Changing a minibinder against CtrA

The target is the cell cycle response regulator CtrA from Pseudomonadota.

Target sequence: MKLLVVEDDERIWQFLFRGLSAEGYSLTWEANGRAGLETARREQFDAIILDLMLPGMDGREICRRLRAEGVSTKILMLTALETTADLVKGLRMGADDYLSKPFAFDELTARLEVLTRGLPATRQPPHILSAGLLQLDTAAVQSEFDGVPVALTSLEHGLLELLMEERGKVVTRARILKRVWGTDQDPLTNVIDVYVRRLRSKLKSAGAPDMITTVRGRGYRLD

Starting binder: SIEFIVGIGKNPEGLEYFAPGILEELVFYFFMDENGRMIVQVYDAETEESEWISIEEFDRRYRQ

Modelled complex:
């Protein structure tokens, strides 16, 4: 998932970069509105986090221009607006969602998850992924086996989702690291093996058979 | 897990922090030092004591 962040406060940017990178997002930063608009035109992003109050160009103006040019990228506006009327005005400018400052980081990630699950311009997995009796609700971030809930962390869910999207195919270690951890290097040498073991254990506790095959020297496959 | 609130505020000494975090009785205030590095003030509401740590030490202690 690729995000554009248009935010002039470097402290907020660095905090968002650390937090959203740990959630597996790939981020691009622009510190002013004109640069943000130009970058949004030039590159494809899965979503834009757009501060309302920017040097150079107002976030509402950026949103209006992108929509007038036929850009349908999902936009989450960060705002200091305090009233329902202000929120309605912002939505009429073409933003997909708003989040007022100050906000909980977990609220930001929850809204991004909802916004990015329905993107028609990017490859989206089905709302429900199925592998026999295993079901994964990608919008609600929930999983179950034969109706028995399987409580997964965000990284475990992302790993299982990737394996289910590629069911029957070997997913390489490099692809797992990039997709799930957003990195080209494994910081612990064996982080994937640890998480696969956790997935196997949780699926077994829900009554599932061993569904994940280790393909030695290459990666993992969901059967 | 730590609940982070993304925003700007001032601590009792008047220093401007950002993105404070809460874990039980602990409050984490994030600051940017003169070199552009993050530094963290860990405030314990039960003892009313503070400790200043690097972002690396914060990650080691609280991000597991």
């Amino acid at each position: 998932m690729k995000l554009l962040v248009v935010e002039d406060d470097e402290r907020i940017w660095q905090f968002l970069f650390r937090g959203l990178s740990a959630e597996g997002y790939s981020l691009t930063w622009e510190a002013n509105g004109r640069a943000g608009l130009e970058t949004a035109r030039r590159e494809q992003f899965d979503a834009i986090i757009l501060d309302l109050m920017l040097p150079g160009m107002d976030g509402r103006e950026i949103c209006r221009r992108l929509r007038a040019e036929g850009v349908s990228t999902k936009i989450l506006m960060l705002t200091a607006l305090e009233t329902t009327a202000d929120l309605v005005k912002g939505l009429r400018m073409g933003a997909d969602d708003y989040l007022s400052k100050p906000f909980a980081f977990d609220e930001l990630t929850a809204r991004l998850e909802v916004l990015t699950r329905g993107l028609p311009a990017t490859r989206q997995p089905p709302h429900i992924l199925s592998a026999g009796l295993l079901q994964l609700d990608t919008a609600a971030v929930q999983s179950e086996f034969d109706g028995v809930p399987v409580a997964l962390t965000s990284l475990e869910h992302g790993l299982l989702e990737l394996l289910m999207e590629e069911r029957g195919k070997v997913v390489t270690r490099a692809r797992i690291l990039k997709r799930v951890w957003g990195t080209d290097q494994d910081p612990l040498t064996n982080v994937i093996d640890v998480y696969v073991r956790r997935l196997r254990s949780k699926l077994k506790s829900a009554g599932a058979p061993d569904m994940i095959t280790t393909v030695r020297g290459r990666g993992y496959r969901l059967d | 897990s730590i609940e982070f609130i993304v925003g700007i505020g001032k601590n009792p000494e008047g220093l401007e922090y950002f993105a404070p975090g809460i874990l039980e009785e602990l409050v984490f205030y994030f600051f940017m030092d003169e070199n552009g590095r993050m530094i963290v003030q860990v405030y314990d509401a039960e003892t009313e004591e503070s400790e200043w740590i690097s972002i690396e030490e914060f990650d080691r202690r609280y991000r597991q």

All structures and outcomes here are inferred from a model's predictions, not measured.

The first variant puts tyrosine in place of the binder's Ile8, which rests against CtrA's Ile12, and leucine in place of Gly36, which grazes CtrA's Gln14. The model says the pair greatly weakens the interface. It cannot place this variant reliably; either larger side chain may crowd its surroundings. The starting binder remains the working design until a variant improves on it.

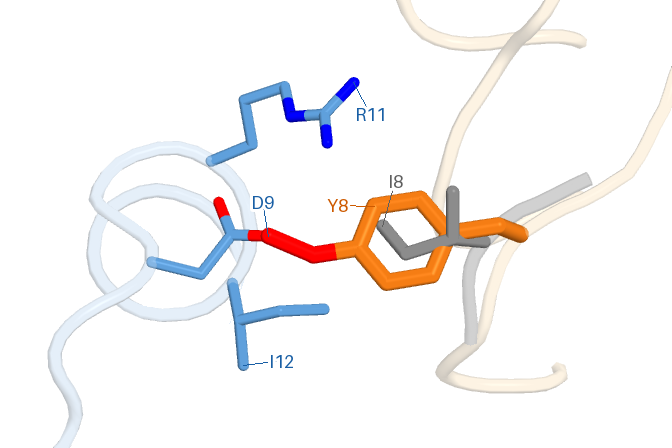
Tyrosine (orange) replaces binder Ile8 (gray) beside CtrA's Asp9, Arg11 and Ile12 (blue). Throughout, dashed lines are the polar contacts of just the one model drawn; a bond that most other predictions lack is treated as absent in the text.

Next come glutamate in place of Val6, tryptophan in place of Ile8 and aspartate in place of Glu16. Val6, on the first strand, nestles among CtrA's Ile12, Phe15, Phe103 and Phe105, while Glu16 forms a salt bridge with CtrA's Arg11. With these changes, predicted binding appears greatly diminished. No dependable pose emerges. Burying a charge among hydrophobic residues is one plausible cause.

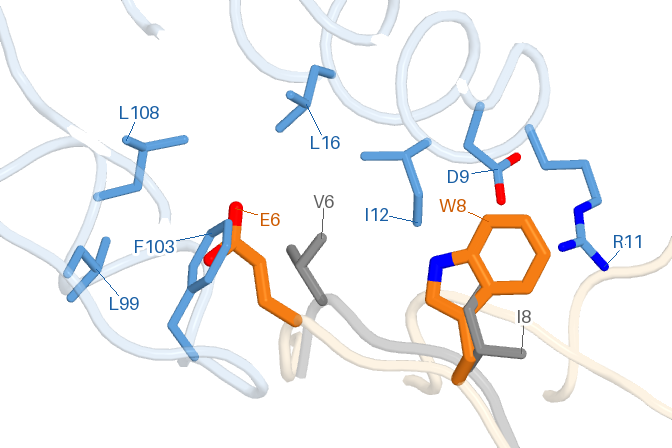
Glutamate at 6 and tryptophan at 8, overlaid near CtrA's Ile12, Leu16 and Phe103.

Another variant has glutamine in place of Ile8, tyrosine in place of Glu16 and glutamate in place of Phe18, a strand residue lying against CtrA's Arg11 and Phe15. From what the model says, binding likely falls sharply. The pose is uncertain, perhaps because a salt bridge and hydrophobic packing are given up together.

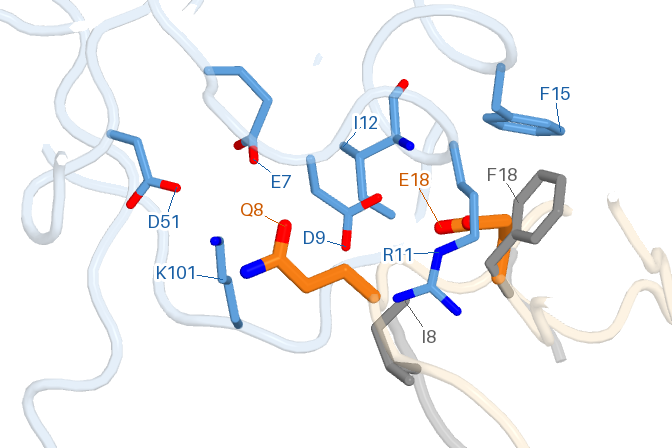
Glutamine at 8 and glutamate at 18, overlaid near CtrA's Arg11, Ile12 and Phe15.

Leucine in place of Ile8 alters only the loop residue touching CtrA's Ile12. This variant is predicted to bind less tightly than the working design. Its placement is unreliable, but since leucine is similarly sized and hydrophobic, side chain shape may matter here.

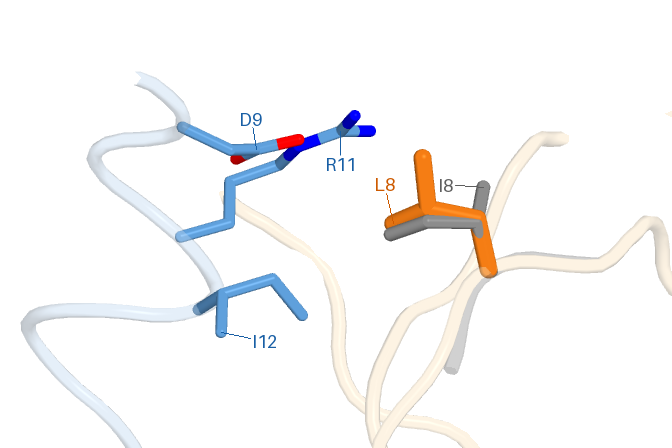
Leucine at 8, overlaid near CtrA's Asp9, Arg11 and Ile12.

Tyrosine in place of Phe18 adds a hydroxyl to the ring that meets CtrA's Arg11 and Phe15. The model says this weakens the interface. It offers no trustworthy contacts; the polar group may be hard to accommodate.

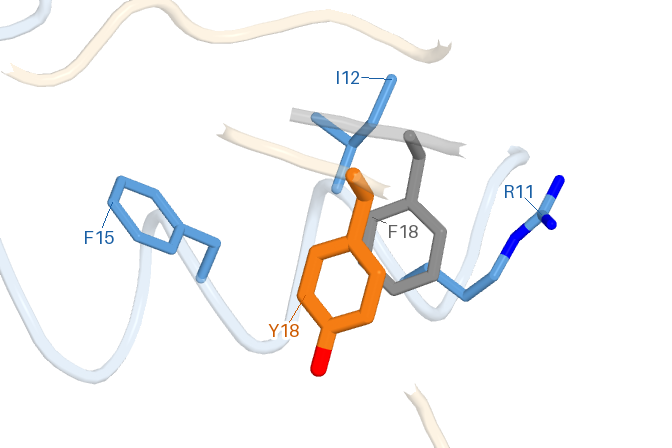
Tyrosine at 18 beside CtrA's Arg11, Ile12 and Phe15.

Glutamate goes in place of Ile55, a helix residue leaning on CtrA's Arg18. In its presence, modelled binding appears much diminished, and the pose is unresolved. Although glutamate could pair with arginine, packing against arginine's hydrocarbon stem may be worth more.

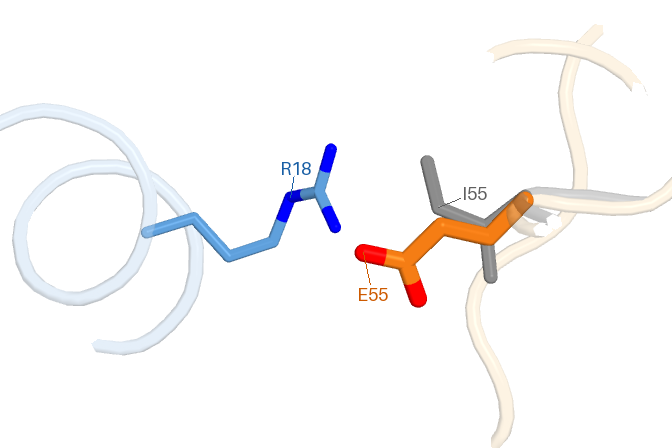
Glutamate at 55, overlaid near CtrA's Arg18.

Isoleucine in place of Val6, in the hydrophobic cluster, comes with tryptophan in place of Met38, which touches CtrA's Gln14, Phe15 and Arg18. By the model's account, the pair likely diminishes binding. No clear arrangement results, and added bulk at either site could be responsible.

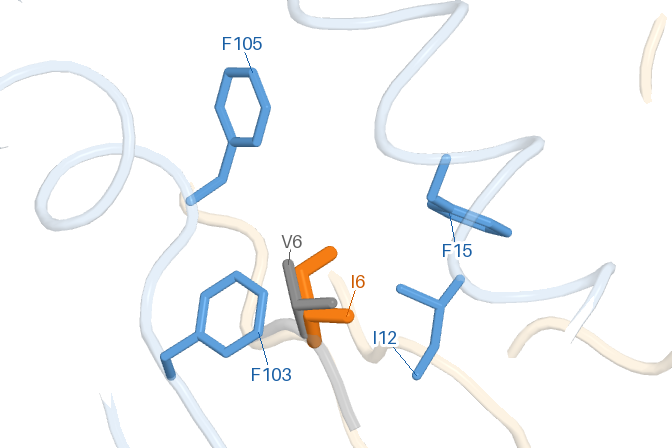
Isoleucine at 6 among CtrA's Ile12, Phe15, Phe103 and Phe105.

Serine in place of Ile8, beside CtrA's Ile12, accompanies glutamate in place of Arg37, which has no consistent target contact. The variant is expected to bind far less tightly than the working design. Without a reliable pose, lost packing and reversed charge both remain possible causes.

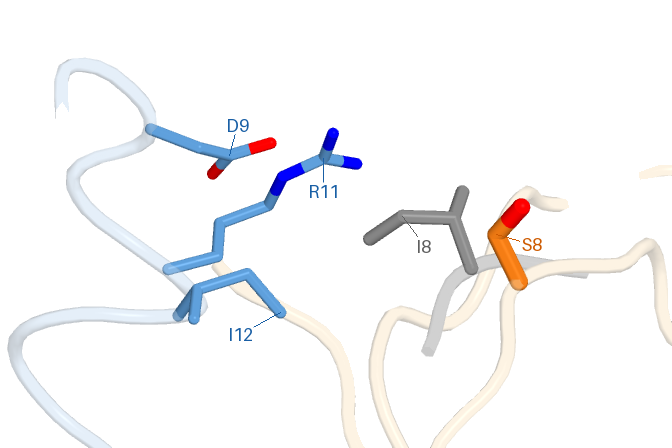
Serine at 8, overlaid near CtrA's Asp9, Arg11 and Ile12.

Glutamine goes in place of Met32, a strand residue resting on CtrA's Arg11 and Gln14. The model says the interface weakens. The new contacts are uncertain, but methionine may suit the nonpolar stems of those side chains better than an amide does.

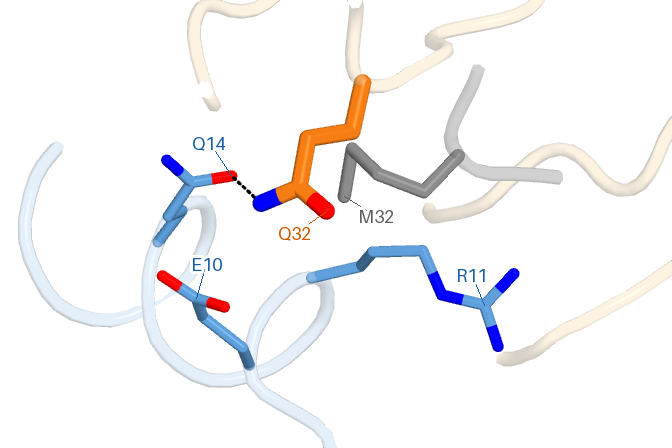
Glutamine at 32 beside CtrA's Glu10, Arg11 and Gln14.

Glutamate in place of Phe18 now comes alone, removing the ring next to CtrA's Arg11 and Phe15. Predicted binding appears greatly diminished, with no settled pose. Together with the tyrosine result, this suggests a need for nonpolar packing despite the nearby positive charge.

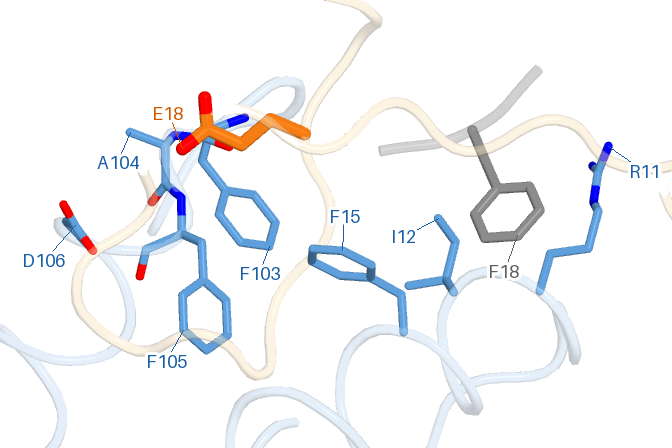
Glutamate at 18, overlaid near CtrA's Arg11, Ile12 and Phe15.

Tyrosine goes in place of Arg63, a loop residue whose positive charge lies near CtrA's Arg18. From what the model says, this likely enhances binding. Tyr63 settles against CtrA's Leu188 and Val194, and the binder's Phe30 gains contact with CtrA's Phe15. Trading repulsion for hydrophobic packing probably helps. This becomes the working design.

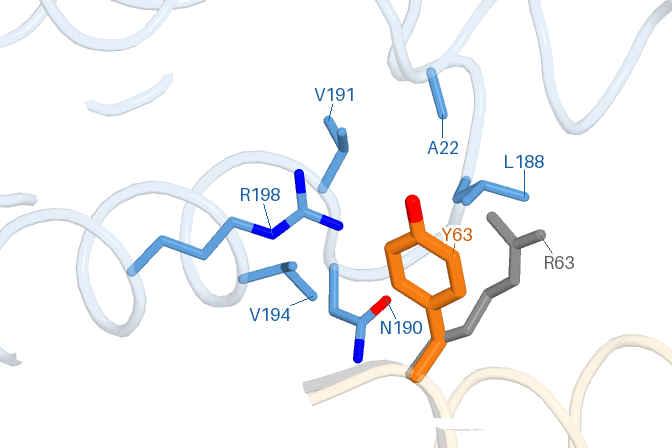
Tyrosine at 63 near CtrA's Leu188 and Val194, with the earlier binder overlaid.

Arginine in place of Ser1 and glutamate in place of Arg60 alter two positions without lasting target contacts. This variant is predicted to bind far more tightly than the working design. Arg1 forms salt bridges with CtrA's Glu23 and Asp106, though it also approaches CtrA's positive Arg198, and Glu60 meets CtrA's Thr189. Better charge matching may explain the gain, but neither change can be credited alone. Both are carried forward.

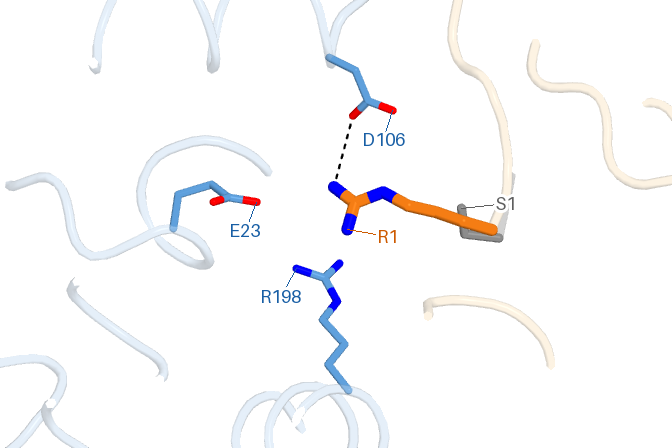
Arginine at 1 beside CtrA's Glu23, Asp106 and Arg198.

Next are tyrosine in place of Val6, whose backbone hydrogen bonds to CtrA's Phe103, and tryptophan in place of Gly7, which brushes CtrA's Ile12 and Pro102. The model says they greatly weaken the interface, and it finds no convincing pose. The large rings may obstruct the backbone pairing.

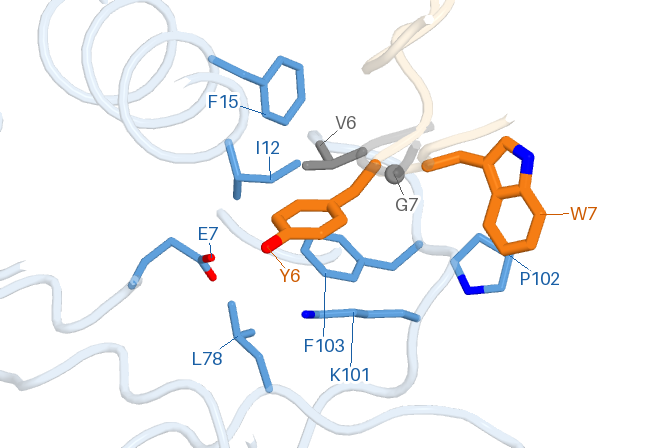
Tyrosine at 6 and tryptophan at 7 near CtrA's Ile12, Phe15, Pro102 and Phe103.

Lysine in place of Arg37 keeps the charge at a strand position with no regular target partner. In its presence, computed binding appears greatly diminished. Lys37 finds no partner either, while Ile8 loses a contact with CtrA's Arg11 and Gln64 loses a backbone hydrogen bond to CtrA's Arg198. The local contacts do not explain so large a drop.

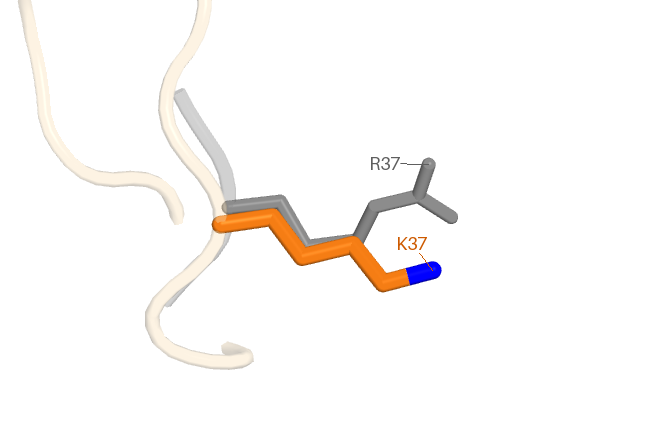
Lysine in place of Arg37, with no target residue close enough to draw.

Alanine in place of Arg1 joins asparagine in place of Ile5 and glutamine in place of Ile55. Arg1 holds its salt bridges, Ile5 touches CtrA's Pro102 and Ala104, and Ile55 touches CtrA's Arg18. According to the model, binding likely drops steeply. Ala1 loses the bridges and Asn5 only skims CtrA's Phe103 and Ala104, although Gln55 keeps its packing and adds a hydrogen bond to CtrA's Arg18. Elsewhere in the binder, Met32 gains contact while Ile8, Phe30 and Met38 lose some. The losses plausibly outweigh the gains.

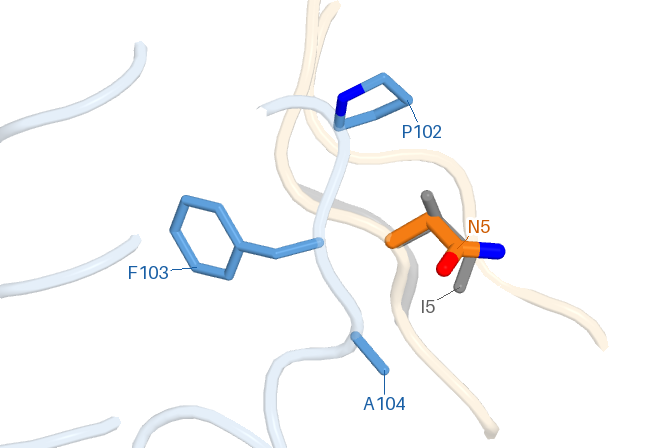
Asparagine at 5 beside CtrA's Pro102, Phe103 and Ala104.

Lysine in place of Glu3, isoleucine in place of Val27 and aspartate in place of Asn35 all alter residues lacking stable target contacts. The variant is predicted to bind less tightly than the working design. The new residues make none either, and Ile8 parts from CtrA's Arg11, leaving the cause unclear.

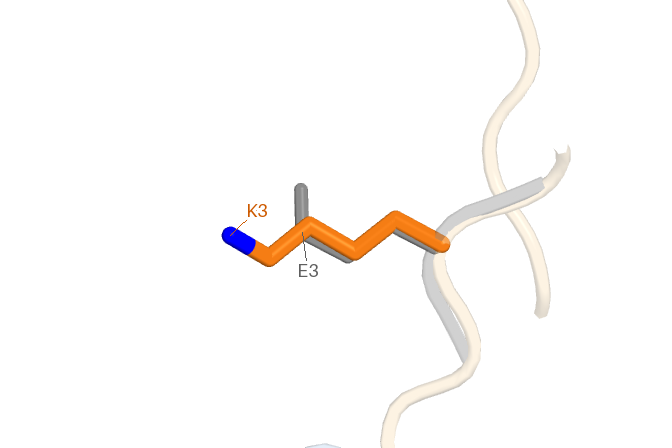
Lysine in place of Glu3, with no target residue close enough to draw.

Asparagine in place of the salt-bridging Arg1 comes with leucine in place of both Glu56 and Asp59 on the helix. Glu56 grazes CtrA's Thr189, while Asp59 hydrogen bonds to that threonine and pairs with CtrA's Arg18. The model says the interface weakens greatly. The pose is uncertain, possibly because leucine cannot supply Asp59's polar bonds, though losing Arg1 may contribute.

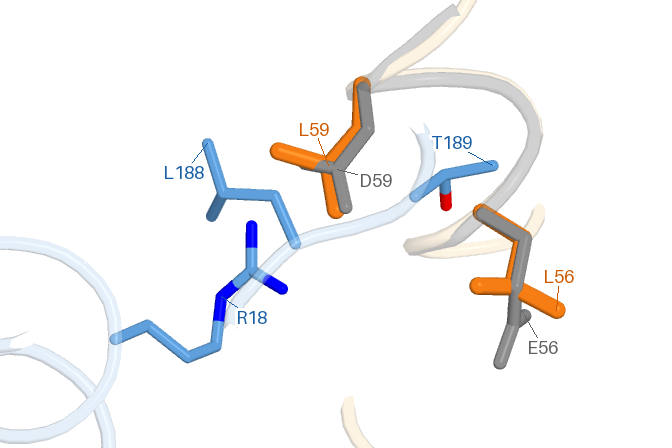
Leucines at 56 and 59, overlaid near CtrA's Arg18, Leu188 and Thr189.

Glutamine goes in place of Glu13, and arginine in place of both Pro20 and Ile22; none steadily touches the target. With these changes, predicted binding appears enhanced, and they are kept. The new residues also lack steady contacts. Ile5 gains CtrA's Phe103, while Ile8 leaves CtrA's Arg11 and Ile12, and Asp59 leaves CtrA's Leu188. These shifts do not clearly explain the gain, which may be indirect.

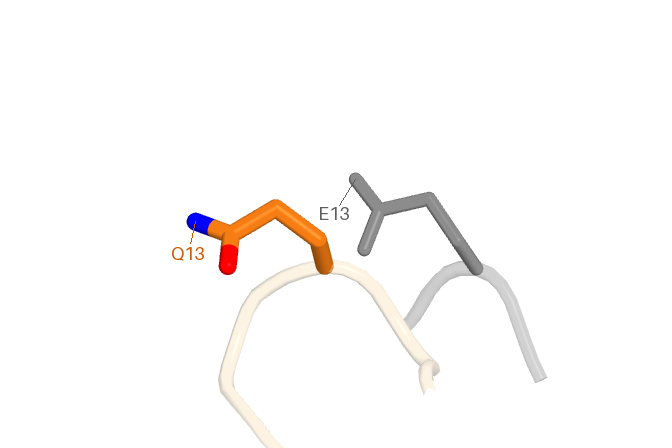
Glutamine at 13, with the earlier binder overlaid and no target residue close enough to draw.

This last variant is the best overall and is predicted to bind far better than the starting binder. It carries Arg1, Gln13, Arg20, Arg22, Glu60 and Tyr63.

Final binder: RIEFIVGIGKNPQGLEYFARGRLEELVFYFFMDENGRMIVQVYDAETEESEWISIEEFDERYYQ

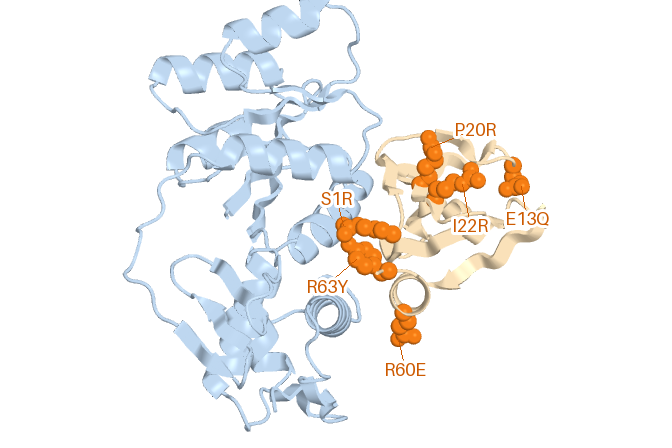
The final complex, with CtrA pale blue, the binder pale orange and changed side chains as orange spheres.

The predictions favor a binder whose Phe4 and Val6 pair backbones with CtrA's Phe105 and Phe103, with a nonpolar Ile5 between them and hydrophobic side chains around CtrA's Phe15. That means a compact valine at 6 and phenylalanine at 18, supported by Phe30, Met32 and Met38. CtrA's Arg11 and Arg18 each take both an acidic partner (Glu16 and Asp59, respectively) and nonpolar packing (notably Phe18 and Ile55).

They also favor tyrosine at 63, against CtrA's Leu188 and Val194, and Arg1 together with Glu60, although Arg1's salt bridges do not persist in the final model. The binder's Ile8 and Arg37 seem worth keeping despite lacking steady contacts there. The predictions argue against charge or extra bulk around position 6, polar replacements at 18, 32 and 55, and a positive charge at 63 facing CtrA's Arg18.